Designing an antibody Fv against the toxin RelE

The target is the addiction module toxin RelE from the Bacteroidota/Chlorobiota group.

Target sequence: MKVHLIRKETIQAYTLKNARSKSSFRLWLTAIRFADWQAPEDIQDTFGAADLLGNGSNRVVFDIGGNNYRMICKYAFGEKQVHLFVCWIGTHAAYDKLCKHNEQYTVNLY

Starting Fv, numbered sequentially along each chain: VH: EVQLVESGGGLVQPGGSLRLSCAASGFDKNNYRLHWVRQAPGKGLEWVASINPQFGFASYADSVKGRFTISADTSKNTAYLQMNSLRAEDTAVYYCARRDRSITGRYARGLHYWGQGTLVTVSS VL: DIQMTQSPSSLSASVGDRVTITCRASQSIDYYLAWYQQKPGKAPKLLIYSATTLQSGVPSRFSGSRSGTDFTLTISSLQPEDFATYYCQQTRSGDYTFGQGTKVEIK

All structures and outcomes here are computed predictions, and none has been tested in an experiment.

The first candidate, heavy-chain F57Y, ranks far worse than the starting design. In CDR-H2, F57 rests against the target's A31 and F47, and with tyrosine there the model cannot place the antibody reliably. The only addition is a hydroxyl, which may be hard to accommodate on such a nonpolar surface. The parent sequence, meaning the best design so far, stays unchanged.

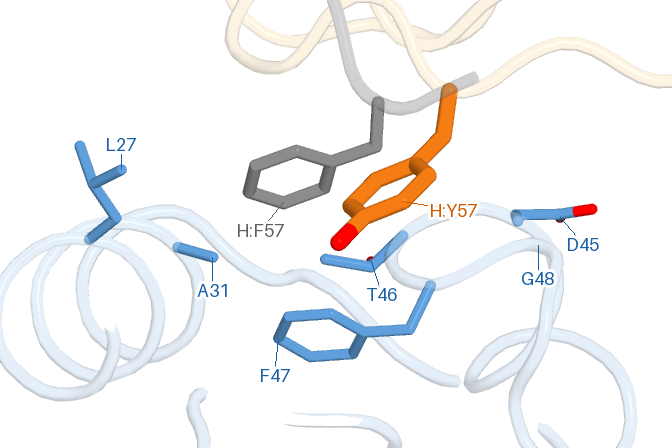
Heavy-chain F57Y near target L27, A31 and F47, with the old side chain in gray, the new one in orange and target residues in blue. These views use one predicted model apiece and draw its polar contacts as dashes; the discussion ignores those that don't recur across predictions.

Light-chain D30F/G94L is predicted to destabilize the complex. D30 in CDR-L1 hydrogen-bonds to the backbone of target N55, which a phenylalanine side chain cannot do. In CDR-L3, L94 gains contact with target G48 and A49, which glycine scarcely reached, but heavy-chain R33 and R109 lose hydrogen bonds to the target backbone. Either mutation could be responsible, and neither is kept.

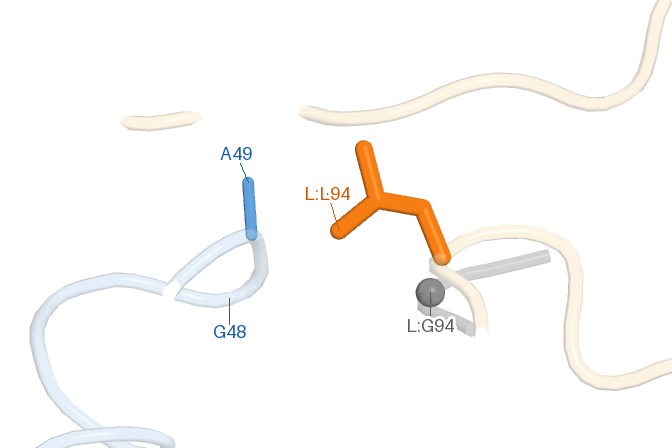
Light-chain G94L beside target G48 and A49, with the old binder overlaid on the new pose.

Pairing heavy-chain N31K with light-chain T91G is predicted to be advantageous. In CDR-H1, N31 only grazes target D45, whereas the longer, positive lysine forms a salt bridge with target D36. Light-chain position 91, in CDR-L3, stays at the fringe of target Q44 either way. The salt bridge is a plausible explanation, though neither mutation is tried alone. Both enter the parent sequence.

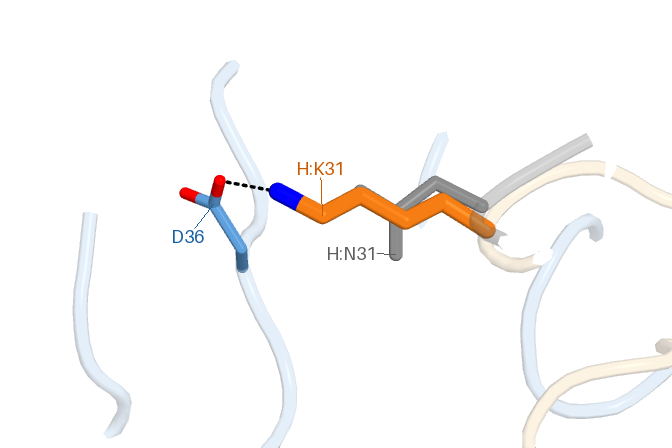
Heavy-chain N31K and target D36.

With heavy-chain K31D/R99P, the design ranks worse. D31 gives up the salt bridge to target D36, and proline in CDR-H3 removes those from R99 to target D42 and D45. The pose shifts, and although CDR-H2 picks up contacts with target T30 and G48, heavy-chain R33 and F55 both lose their hold on target T46. Taking positive charge away from an acidic surface probably hurts, and proline may also distort the loop. The pair is discarded.

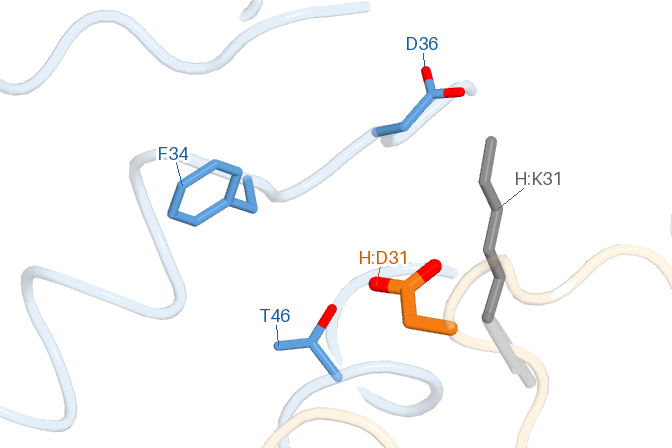
Heavy-chain K31D with target F34, D36 and T46.

Light-chain D95N is predicted to be damaging and is also dropped. The CDR-L3 aspartate lightly brushes target G48 and A49, and asparagine brushes only G48. Such marginal contacts do not explain the result.

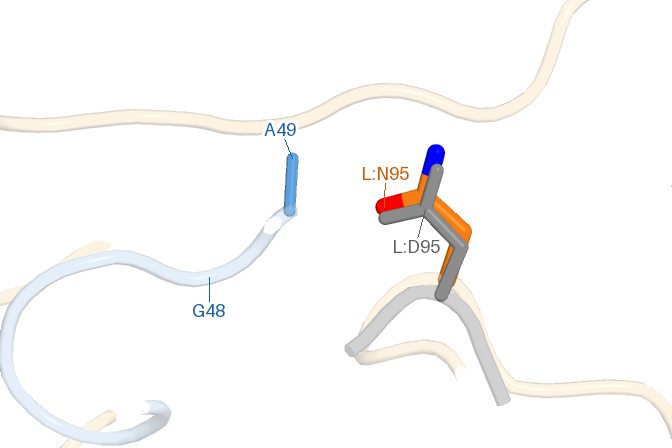
Light-chain D95N near target G48 and A49.

The next candidate, light-chain Y32V, ranks about level with the parent sequence. In CDR-L1, Y32 hydrogen-bonds to target E41 and lies against E41 and L52, while the short valine makes no lasting contact. Heavy-chain R109 and light-chain R92 also lose some packing. The tyrosine seems to matter less than its contacts suggest, but with nothing gained, it stays.

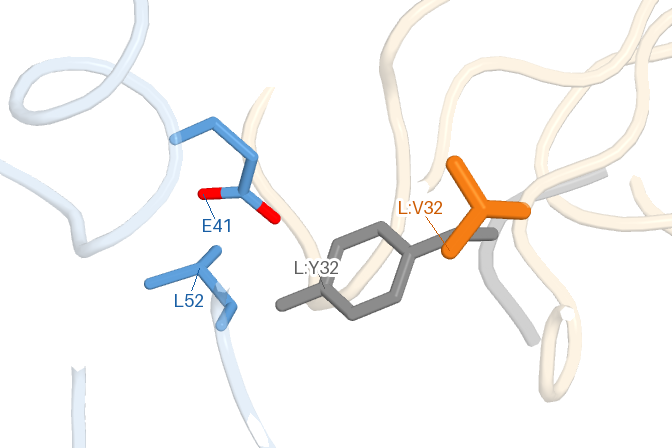
Light-chain Y32V with target E41 and L52.

Heavy-chain F55I is predicted to be severely damaging. F55 in CDR-H2 sits against A31, F34 and T46, on two target helices, and the isoleucine variant yields no trustworthy binding pose. Both side chains are hydrophobic, so shape is the likely issue: a branched chain may not cover this surface as a flat ring does. F55 is retained.

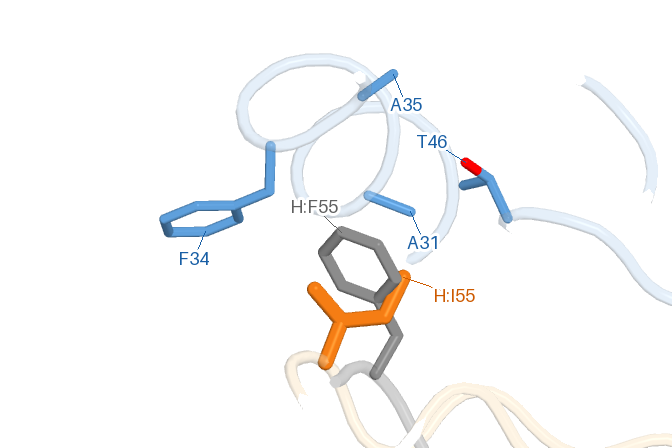
Heavy-chain F55I among target A31, F34, A35 and T46.

On its own, heavy-chain R99Q ranks worse. Neutral glutamine cannot replace the arginine's salt bridges to target D42 and D45, and it only just reaches D45. Heavy-chain R33 and F55 again lose contact with target T46, although N52 gains a hydrogen bond to its backbone. Together with the earlier proline variant, this suggests that position 99 needs its charge, and the arginine remains.

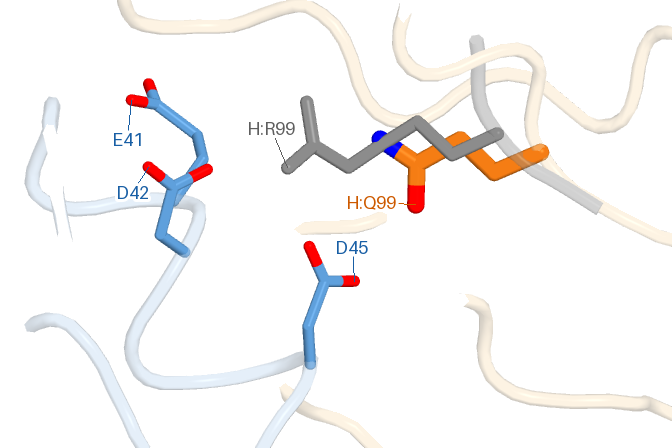
Heavy-chain R99Q facing target E41, D42 and D45.

Heavy-chain R33K is predicted to destabilize the complex sharply. In CDR-H1, R33 lies against target D45 and G48 and hydrogen-bonds to the backbone of T46. Lysine keeps the charge and still touches D45 and G48, but bonds to the backbone of Q44 instead. Arginine's broad guanidinium group probably suits the carbonyls at this helix end better than a single amine does. The mutation is rejected.

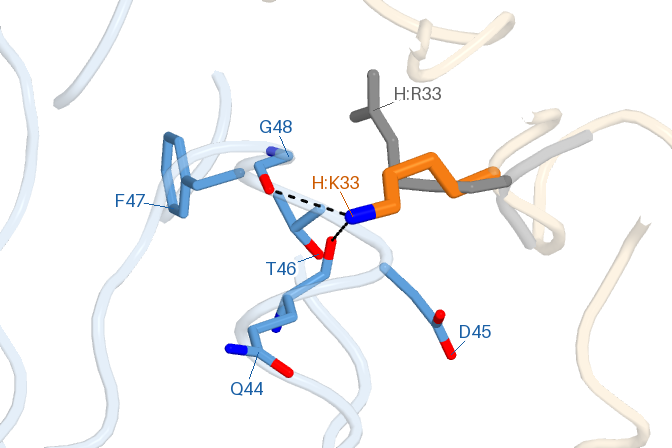
Heavy-chain R33K beside target residues Q44 through G48.

For heavy-chain S59L, the ranking is far better. The CDR-H2 serine hardly reaches target G48 and A49, while leucine settles against G48. Glycine leaves its backbone exposed, so a larger nonpolar side chain can plausibly fill the space above it. Light-chain Y32 and R92 lose packing against target L52 and L53, evidently at little cost. L59 joins the parent sequence.

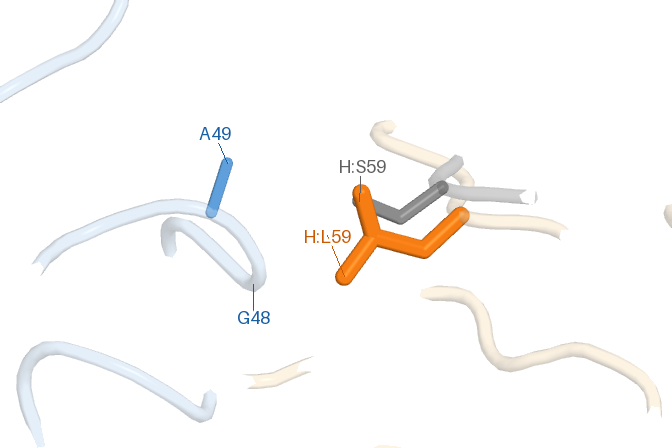
Heavy-chain S59L next to target G48 and A49.

Heavy-chain Q54M is predicted to be tolerated, with no clear gain. Q54 in CDR-H2 skims target F34, and methionine forms no persistent contact, though heavy-chain K31 gains some packing against target D36. Position 54 appears peripheral, and the glutamine is left in place.

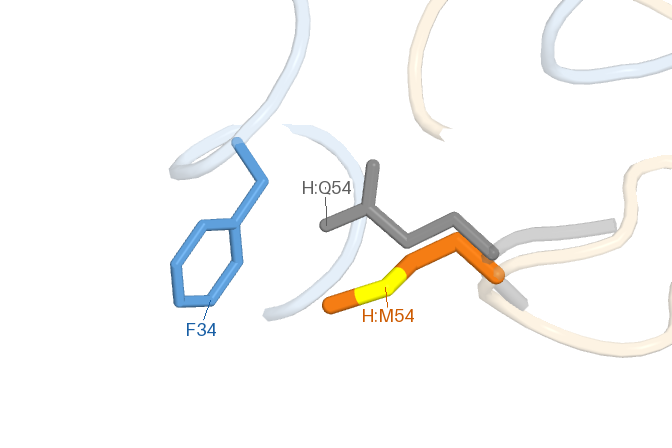
Heavy-chain Q54M near target F34.

Heavy-chain F57L leaves the ranking essentially unchanged. Leucine keeps the contact with target F47 and trades A31 for T46. CDR-H3 contacts rearrange too: heavy-chain R106, for example, loses its salt bridge to target E41, while G105 gains a backbone hydrogen bond to that residue. Given the tyrosine result, nonpolar character seems to matter more here than an aromatic ring. The parent sequence keeps F57.

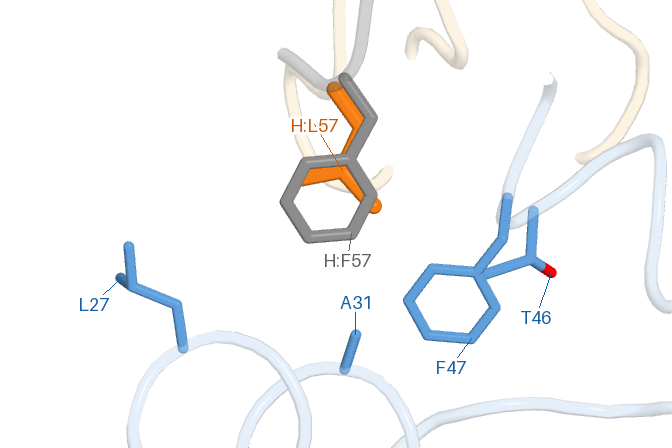
Heavy-chain F57L with target L27, A31, T46 and F47.

Heavy-chain K29I is predicted to stabilize the complex. Neither side chain at this CDR-H1 position makes sustained contact with the target. Elsewhere, heavy-chain K31 loses its salt bridge to target D36, and R33 and R101 lose some packing. The contacts do not account for the gain, although an effect on loop shape is possible. I29 is carried forward.

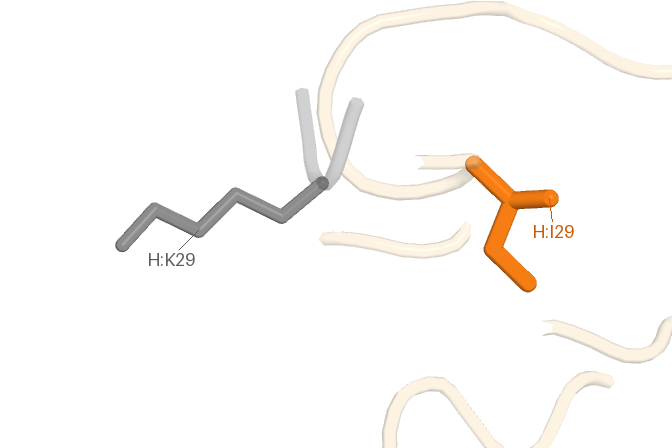
Heavy-chain K29I, with the old binder overlaid on the new pose and no target residue close enough to draw.

Heavy-chain F57H/L59M ranks far worse. In the parent sequence, F57 covers target L27, A31 and F47, and L59 covers G48; with both replaced, the model finds no convincing pose. A polar histidine at 57 would fit the pattern seen with tyrosine, but methionine's share cannot be separated out. Neither is adopted.

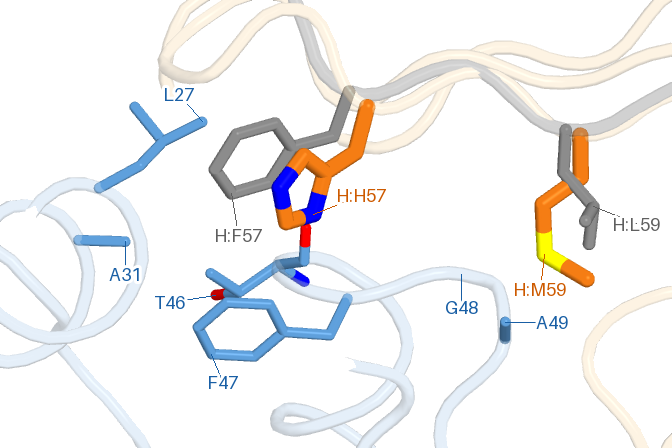
Heavy-chain F57H/L59M overlaid on the earlier design's pose, with target L27, A31 and T46 through A49.

The best design overall carries heavy-chain K29I/N31K/S59L and light-chain T91G. It ranks far better than the start, and its interface is predicted with confidence.

Final sequence: VH: EVQLVESGGGLVQPGGSLRLSCAASGFDINKYRLHWVRQAPGKGLEWVASINPQFGFALYADSVKGRFTISADTSKNTAYLQMNSLRAEDTAVYYCARRDRSITGRYARGLHYWGQGTLVTVSS VL: DIQMTQSPSSLSASVGDRVTITCRASQSIDYYLAWYQQKPGKAPKLLIYSATTLQSGVPSRFSGSRSGTDFTLTISSLQPEDFATYYCQQGRSGDYTFGQGTKVEIK

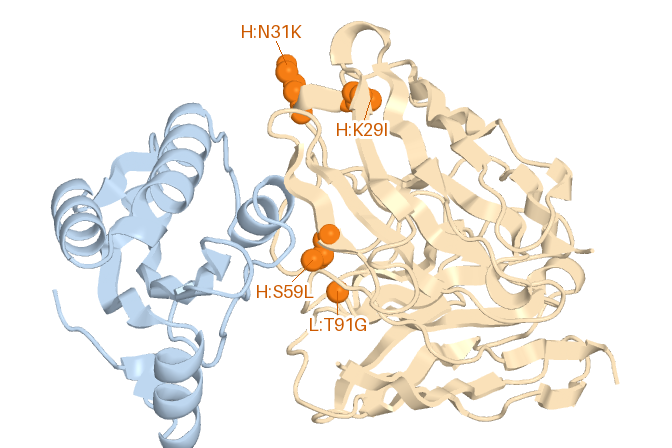
The final complex, with the target in pale blue, the binder in pale orange and side chains that differ from the start as orange spheres.

Against this target, the predictions favor positive charge facing the acidic helix and nonpolar side chains beside it. Heavy-chain R99 pairs with target D42 and D45, and heavy-chain R33 bonds to the target backbone from Q44 to T46. Heavy-chain R101, R106 and R109 and light-chain R92 add polar contacts with target D42, E41, Q44 and D51, respectively, though none is mutated here. In CDR-H2, the favored residues are phenylalanine at 55 against target A31, F34 and T46, phenylalanine or leucine at 57 against F47, and leucine at 59 over G48.

The predictions argue against removing the charge at heavy-chain 99, using lysine at 33 or isoleucine at 55, and putting a polar ring at 57. They also favor keeping light-chain D95 and using isoleucine at heavy-chain 29, for reasons the contacts leave open.